# A nanobody against a DUF4873 domain-containing protein

The target is a DUF4873 domain-containing protein from Actinomycetes: MIDIPTELVPAPDYSGPAVLDVPGAEVPVRVTLSGHLDPIDGRFHWYGRITADPGAELPDPGRGQVTLILPDGSAAAGRLQERDPWGNLRIVGVGAPPFAPEIR

The starting nanobody, numbered sequentially along its chain: QVQLVESGGGLVQVGGSLRLSCVVSGSIDDDYNLGWYRQAPGKRREMVADIYDDDDPRYAGSVKGRFTISRDNAKKTSYLQMNNVKPEDTGVYYCRLVNGQLYWGQGTQVTVSS

Here is the predicted structure of the unmutated complex.
Amino acid sequence: MIDIPTELVPAPDYSGPAVLDVPGAEVPVRVTLSGHLDPIDGRFHWYGRITADPGAELPDPGRGQVTLILPDGSAAAGRLQERDPWGNLRIVGVGAPPFAPEIR
Amino acid sequence: QVQLVESGGGLVQVGGSLRLSCVVSGSIDDDYNLGWYRQAPGKRREMVADIYDDDDPRYAGSVKGRFTISRDNAKKTSYLQMNNVKPEDTGVYYCRLVNGQLYWGQGTQVTVSS
Repeated sequence: MIDIPTELVPAPDYSGPAVLDVPGAEVPVRVTLSGHLDPIDGRFHWYGRITADPGAELPDPGRGQVTLILPDGSAAAGRLQERDPWGNLRIVGVGAPPFAPEIR
Repeated sequence: QVQLVESGGGLVQVGGSLRLSCVVSGSIDDDYNLGWYRQAPGKRREMVADIYDDDDPRYAGSVKGRFTISRDNAKKTSYLQMNNVKPEDTGVYYCRLVNGQLYWGQGTQVTVSS
């Protein structure tokens, strides 16, 4: 396995704690989020990776949307993707992200 | 800047019907989630129904088949039709909007009497 040096990996727009709000539960998580303005549809697309806090379980990906809430109260709806082999989830969303996007 | 105004709450008999409305004022883009939550005394707030941009609506299991959420994008309004209400439906019903920020209405009381 090849380690990618940190200086070659773009910094995320947000990295830190969050709450994953799904039907029936509010799950404390940690996320790394990024996004971009898509030139084809003119809409902002954001995405990230979700890991559970120690001792917590991530929900299974459902068919509907979930809400990702950051500590400052910012929030956005997104859709969960398939788990990776380590049990982390991906999330994708379109529209206003829950973070302040950086210009790229 | 964004405000949510709920209406339509009140007293309803068991088995009856009630329709809640939530009007969104202010400027938002079209990519938002609009939902209804409720909180009974001594309980935490729970999702009742939500809908994103005319996508398939979702429901809590306890209300599926009895409640229907809809939205009118031209009027920036969400509706929650509550049919065949039960005592456990009693609570404060909140409209929630998610669009980069989380917005809550002030809530409307629904009381189901037997």

All structures and binding effects here are computed predictions, untested by experiment.

## The target's charged residues and the Gln65 patch

If we make Asp55→Glu and Gly100→Pro in the starting binder, our first template, do we lose predicted affinity?

Prediction: Yes, affinity falls sharply, and the template stays. Asp55 in CDR2 forms a salt bridge with target Arg79, while Gly100 in CDR3 hydrogen-bonds backbone to backbone with target Ala75. The mutant cannot be placed reliably on the target. Proline restricts the backbone and has no amide hydrogen, so it may spoil that pairing, though the longer glutamate could also contribute.

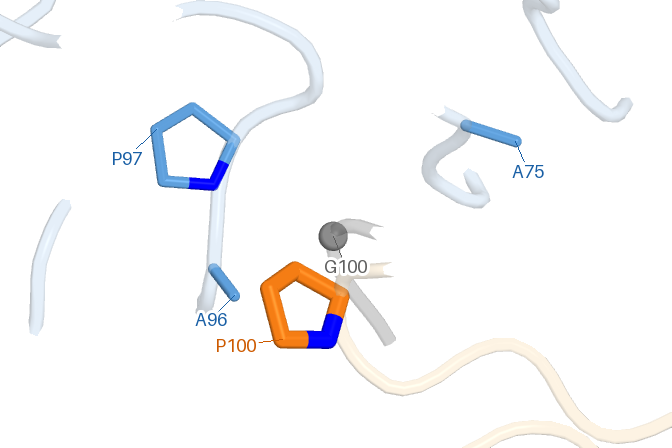
Gly100→Pro laid onto the template's pose near target Ala75, Ala96 and Pro97, with the old residue gray, the new one orange and the target blue. Here and below, any dashes link polar atoms that lie close in one sampled model; some don't hold up in repeat predictions, and the text doesn't count them.

Is it true, as my colleague thinks, that the Asp29→Tyr, Arg96→Leu mutant is predicted to bind more poorly than the template?

Prediction: Yes, far more poorly, so we keep neither replacement. Binder Asp29 only grazes target Gly95 and Ala96, but Arg96 makes a salt bridge with target Asp21 and a hydrogen bond to Thr67. Leucine can make neither, which may be why no convincing complex emerges.

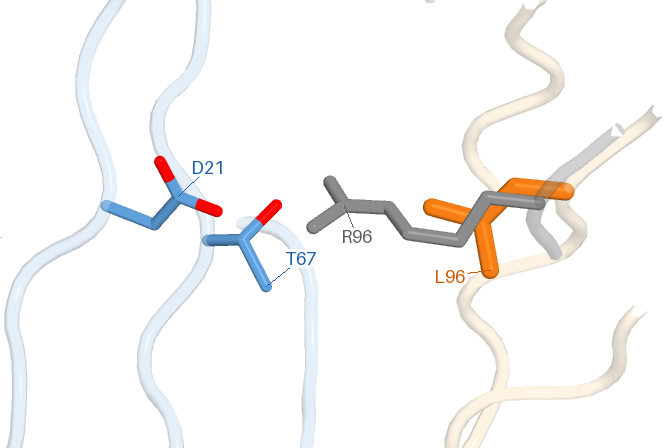
Arg96→Leu beside target Asp21 and Thr67.

Is Tyr52→Asp with Arg58→Asn an upgrade over the template for modelled binding?

Prediction: No, it's a sideways move, and the template stands. Tyr52 rests against target Gln65 and hydrogen-bonds to the Val94 backbone. Aspartate keeps the Gln65 contact, adds a hydrogen bond to it, and pairs with target Arg79, which binder Asp55 releases. Arg58 lies against target Pro23 and bonds to the Gln65 backbone, whereas asparagine hardly reaches the surface. The gains and losses appear to cancel.

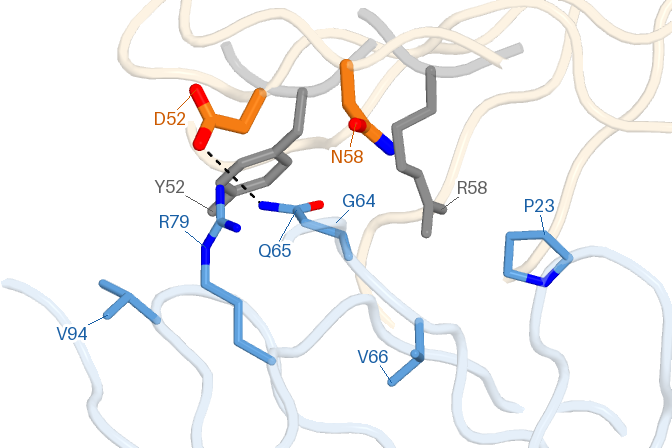
Arg58→Asn and Tyr52→Asp among target Pro23, Gly64, Gln65, Arg79 and Val94.

If we make Asn33→Leu, do we lose predicted affinity?

Prediction: No, we gain it, and this mutant becomes the template. Asn33 in CDR1 only brushes target Gln65 and Ala77, while leucine settles against both. With a single replacement, the credit is clear. The likely reason is that an alanine methyl and the methylenes of glutamine offer a small nonpolar surface that leucine covers well.

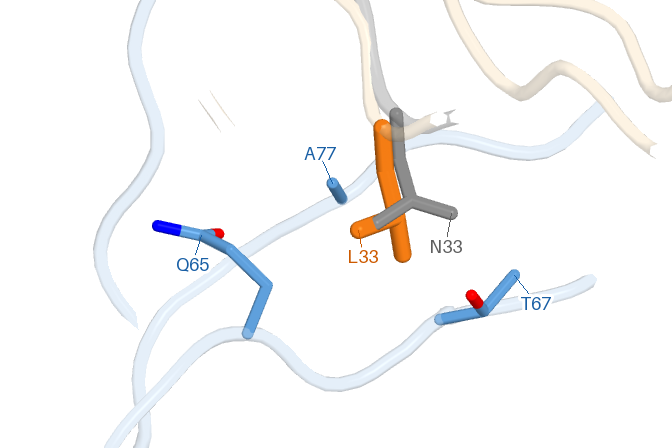
Asn33→Leu with target Gln65, Thr67 and Ala77.

## CDR3 and the target strand around Ala75

My colleague expects the Gln101→Lys mutant to bind more poorly than the template. Would you agree?

Prediction: No, binding is comparable, and we retain Gln101. The glutamine touches and hydrogen-bonds to target Ser74. Lysine gives that up but preserves the backbone bond to target Ala75, and binder Arg58 gains a bond to the backbone of target Arg63. The main chain seems to matter more here than the side chain.

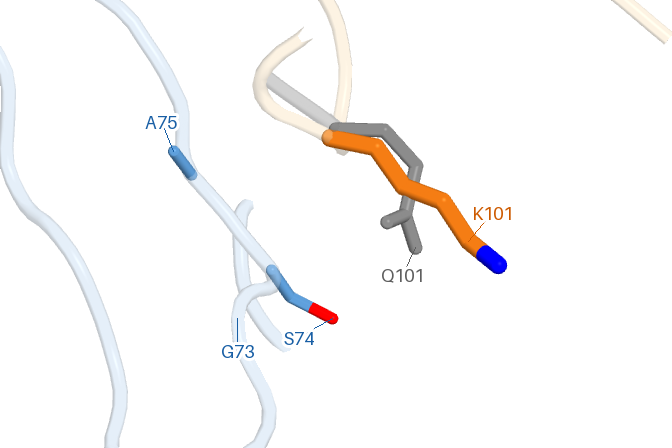
Gln101→Lys alongside target Gly73, Ser74 and Ala75.

Is Leu33→Ile with Gly100→Arg an upgrade for predicted binding?

Prediction: No, it's a steep downgrade, and we discard it. Isoleucine keeps leucine's contact with target Ala77 but loses Gln65. Arg100 holds the backbone bond to target Ala75 and reaches Ala96, yet its neighbor Gln101 loses its bonds to target Ser74 and Ala75. Binder Asp55 also loses its salt bridge. Poorer packing at 33, a disturbed CDR3, or both could be responsible.

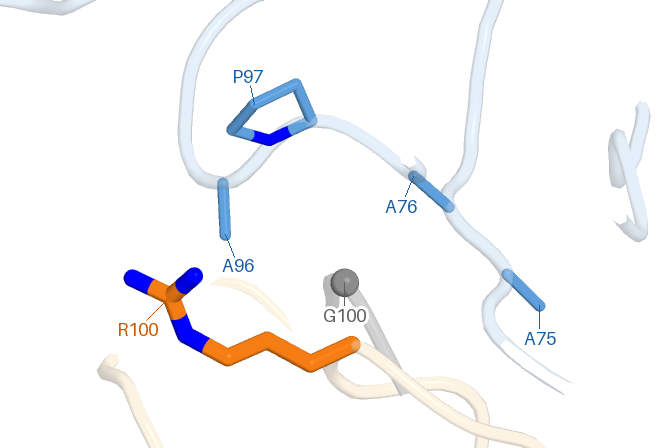
Gly100→Arg near target Ala75, Ala76, Ala96 and Pro97.

If we make Asn99→Tyr and Gln101→Trp, does computed affinity drop?

Prediction: No, affinity is kept, and so is the existing template. Tyr99 leans on target Ala96, which asparagine only skims. Trp101 spreads over target Asp72, Gly73 and Ser74, retaining the backbone bond to Ala75 but not the hydrogen bond to Ser74. Elsewhere, binder Tyr52 regains its bond to target Val94 and binder Asp55 loses its salt bridge. The extra aromatic contact brings no evident net benefit.

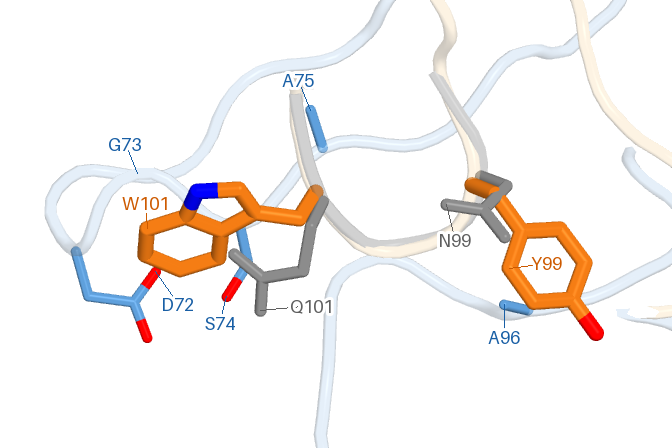
Gln101→Trp and Asn99→Tyr with target Asp72 through Ala75 and Ala96.

Is my colleague right to expect weaker binding from Asn99→Tyr combined with Leu102→Gly?

Prediction: Yes, much weaker, and the template is unchanged. Leu102 covers target Ile69 and Ala75, and glycine has no side chain to take its place. The mutant has no dependable bound position. Since Tyr99 is tolerated in the previous mutant, suspicion falls mainly on the lost hydrophobic contact at 102.

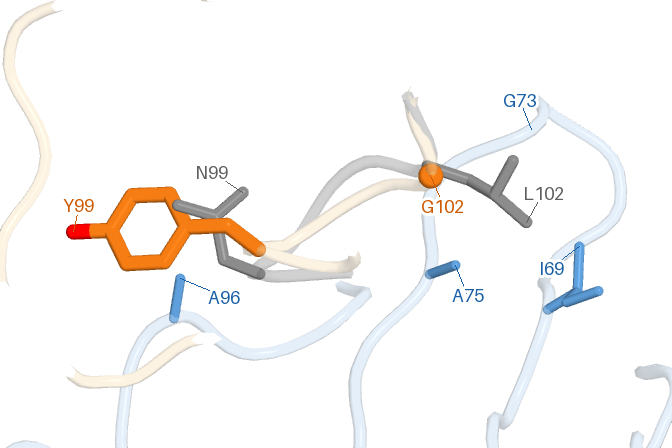
Leu102→Gly and Asn99→Tyr laid onto the template's pose near target Ile69, Gly73, Ala75 and Ala96.

Is Asp31→Leu with Leu102→Ile an upgrade over the template for modelled binding?

Prediction: Yes, it's an upgrade, and both enter the template. Asp31 forms a salt bridge with target Arg43 and touches Val94 and Gly95. Leucine trades the charge pair for nonpolar contact with Arg43 and stays against Val94. Ile102 keeps target Ile69 and Ala75 and adds Thr67, perhaps because it branches nearer the backbone. Binder Tyr52 and Arg58 also gain hydrogen bonds, while Gln101 loses its bond to target Ser74. We cannot divide the credit between the replacements.

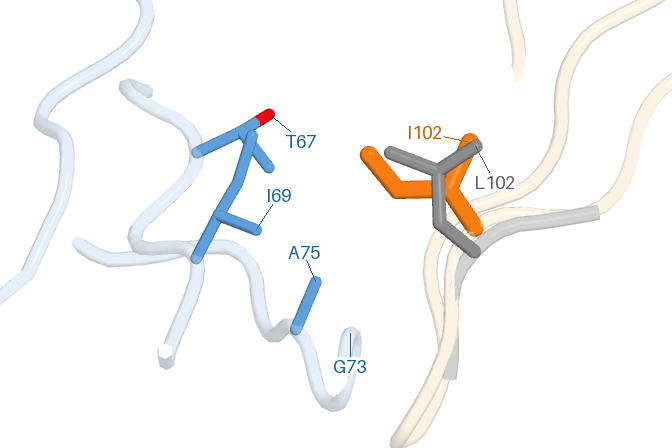
Leu102→Ile with target Thr67, Ile69, Gly73 and Ala75.

If we make Gly100→Phe and Ile102→Asn, do we lose predicted affinity?

Prediction: Yes, a great deal, so neither is retained. The binder adopts a different pose. Residue 100 leaves target Ala75 for Tyr47 and Arg90, and residue 102 leaves the target's Thr67, Ile69 and Ala75 patch for a glancing contact with His45. Bulk at 100 and polarity at 102 plausibly make the original site a poor fit.

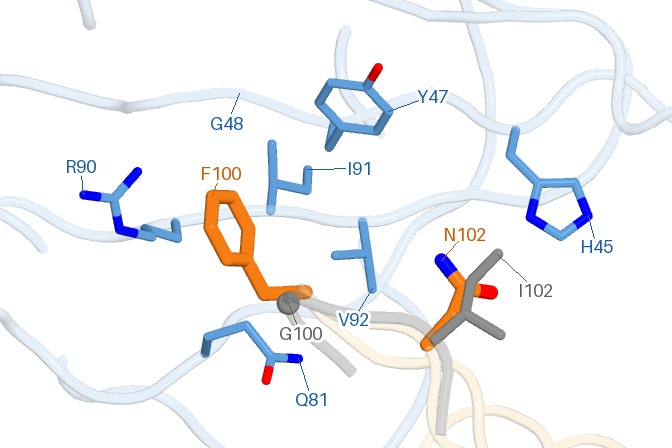
Gly100→Phe and Ile102→Asn, with the old binder laid onto the new pose, near target His45, Tyr47 and Arg90.

## The loops across the target's strands, from Asp21 to Arg79

My colleague thinks the Tyr52→Ile, Val98→Met mutant has lower predicted affinity than the template. What is your opinion?

Prediction: My colleague is right, by a wide margin, and we keep the template. Tyr52 now lies over target Gln65 and Ala77 and bonds to the Val94 backbone. Binder Val98 fits against target Thr67, Ala75 and Ala76. The mutant yields no trustworthy complex. Isoleucine may lack the ring's reach, or methionine may crowd a site that suits valine.

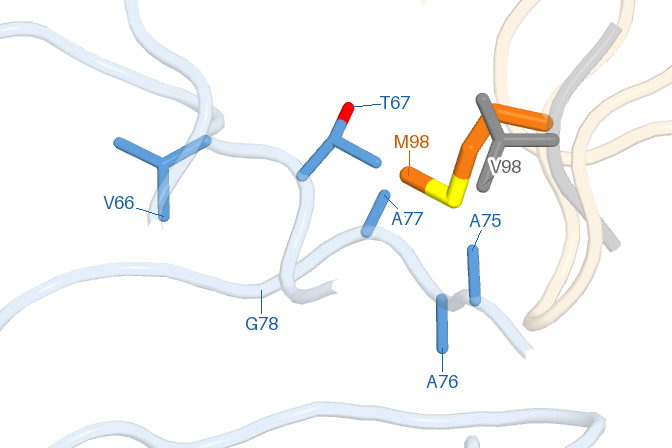
Val98→Met laid onto the template's pose by target Thr67, Ala75, Ala76 and Ala77.

Is Tyr52→Asp with Asn99→His an upgrade for computed binding?

Prediction: No, it's a downgrade, and we set it aside. Asp52 keeps target Gln65 and gains a salt bridge with Arg79, but gives up Ala77 and the bond to Val94. His99 makes fuller contact with target Ala96 than asparagine does. The charge pair may not repay the loss of the ring here, although histidine's effect is not separated out.

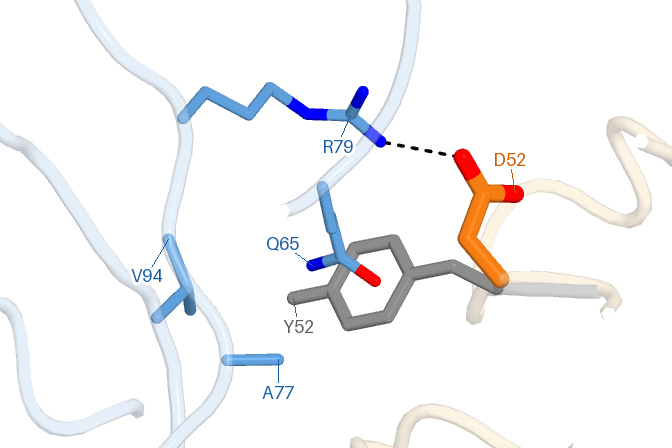
Tyr52→Asp with target Gln65, Ala77, Arg79 and Val94.

If we make Arg96→Tyr, do we lose modelled affinity?

Prediction: Yes, affinity falls steeply, and Arg96 stays. Without the arginine that engages target Asp21 and Thr67, the binder finds no reliable placement. This time the position is isolated. Tyrosine can hydrogen-bond but, like leucine earlier, carries no positive charge, suggesting that the salt bridge anchors the interface.

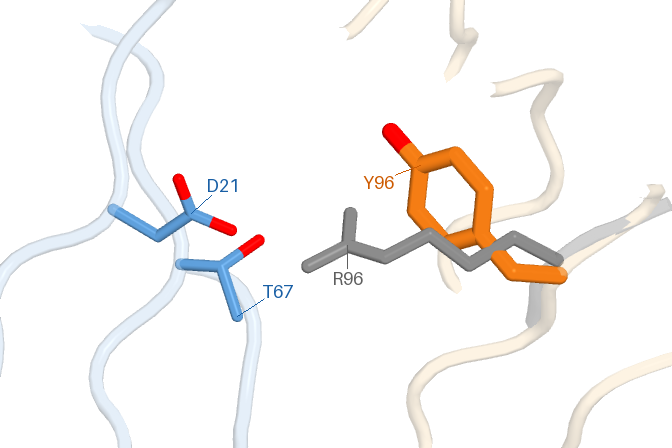
Arg96→Tyr beside target Asp21 and Thr67.

Is it true, as my colleague expects, that Tyr52→Phe with Gly100→Ala binds more poorly than the template?

Prediction: No, it binds more strongly and becomes the template. Phe52 keeps the ring against target Gln65 and Ala77 while shedding the hydroxyl that bonds to Val94. Ala100 preserves the backbone bond to target Ala75. The contacts alone do not explain the gain. Phenylalanine may be easier to bury, or alanine may steady the loop.

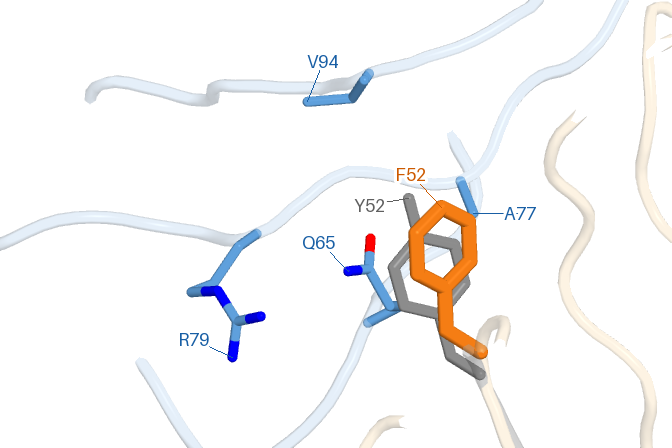
Tyr52→Phe with target Gln65, Ala77, Arg79 and Val94.

Is Asp30→Pro with Ile102→Pro an upgrade for predicted binding?

Prediction: No, it's a severe downgrade, and neither is carried forward. Asp30 has a salt bridge with target Arg43, and Ile102 covers target Thr67, Ile69 and Ala75. No credible bound arrangement remains in the mutant. The prolines remove a charge and reshape a hydrophobic contact, and either could also distort its loop.

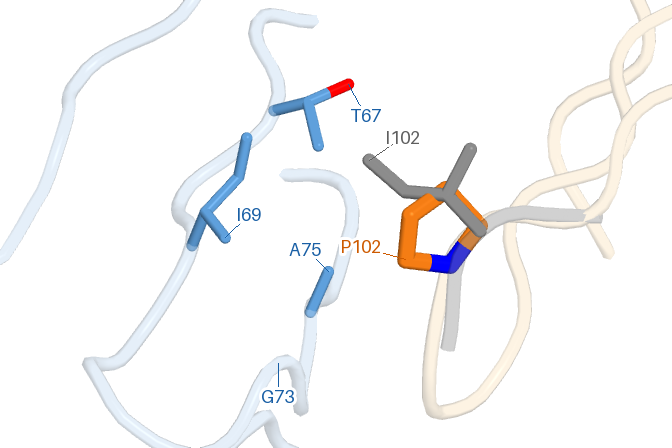
Ile102→Pro laid onto the template's pose near target Thr67, Ile69, Gly73 and Ala75.

If we make Phe52→Asp and Ala100→Gly, do we lose computed affinity?

Prediction: Yes, heavily, and the template holds. Asp52 again touches target Gln65 and pairs with Arg79 but leaves Ala77, which binder Val98 now contacts. Glycine keeps alanine's backbone bond to target Ala75. Both positions behind the previous gain have changed, so the lost ring and a looser loop may each contribute.

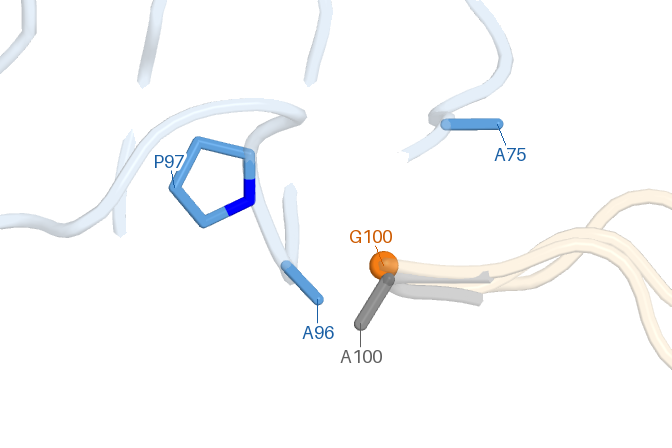
Ala100→Gly near target Ala75, Ala96 and Pro97.

My colleague expects poorer binding from Phe52→Val with Asp55→Asn. Do you share that view?

Prediction: Yes, binding is far poorer, and we keep neither. Valine touches target Gln65 but, unlike the ring, misses Ala77. Neutral Asn55 has no lasting contact, and binder Asp56 takes over the salt bridge with target Arg79. Binder Tyr32 gains contact with target Ala77, while binder Leu31 loses target Arg43 and Val94. The disturbance therefore seems to spread from CDR2 into CDR1.

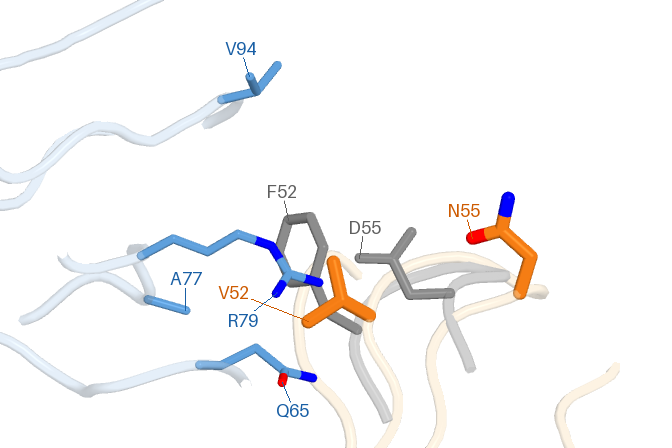
Phe52→Val and Asp55→Asn with target Gln65, Ala77, Arg79 and Val94.

## The whole interface

The best design carries Asp31→Leu, Asn33→Leu, Tyr52→Phe, Gly100→Ala and Leu102→Ile. Its interface is modelled with confidence, and it is predicted to bind far better than the starting nanobody.

Its sequence: QVQLVESGGGLVQVGGSLRLSCVVSGSIDDLYLLGWYRQAPGKRREMVADIFDDDDPRYAGSVKGRFTISRDNAKKTSYLQMNNVKPEDTGVYYCRLVNAQIYWGQGTQVTVSS

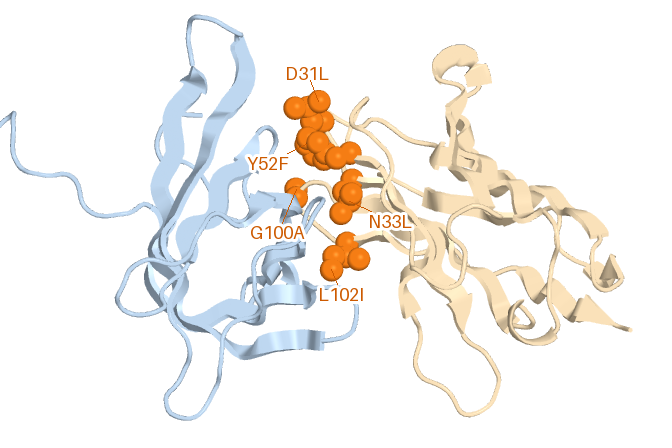
The final complex, with the target pale blue, the binder pale orange and the side chains that differ from the start as orange spheres.

What does this target want from a binder? The predictions favor fitted nonpolar packing flanked by charge pairs. Binder Arg96 opposite target Asp21 is the best-supported pair. The best design also keeps acidic residues at binder positions 30 and 55, facing target Arg43 and Arg79.

For packing, the predictions favor Leu33 and an aromatic ring at 52 over target Gln65 and Ala77, Leu31 against target Arg43 and Val94, and the branched Val98 and Ile102 around target Thr67 and Ala75. Binder positions 100 and 101 hold target Ala75 through their backbones. A small residue appears to suit 100, while 101 accepts varied side chains.

The models argue against removing the charge at 96. With less certainty, because those replacements come in pairs, they also disfavor proline in the contacting loops, bulk at 100, and glycine or a polar residue at 102. Giving up the ring at 52 at best breaks even in predicted binding, even when it buys a salt bridge.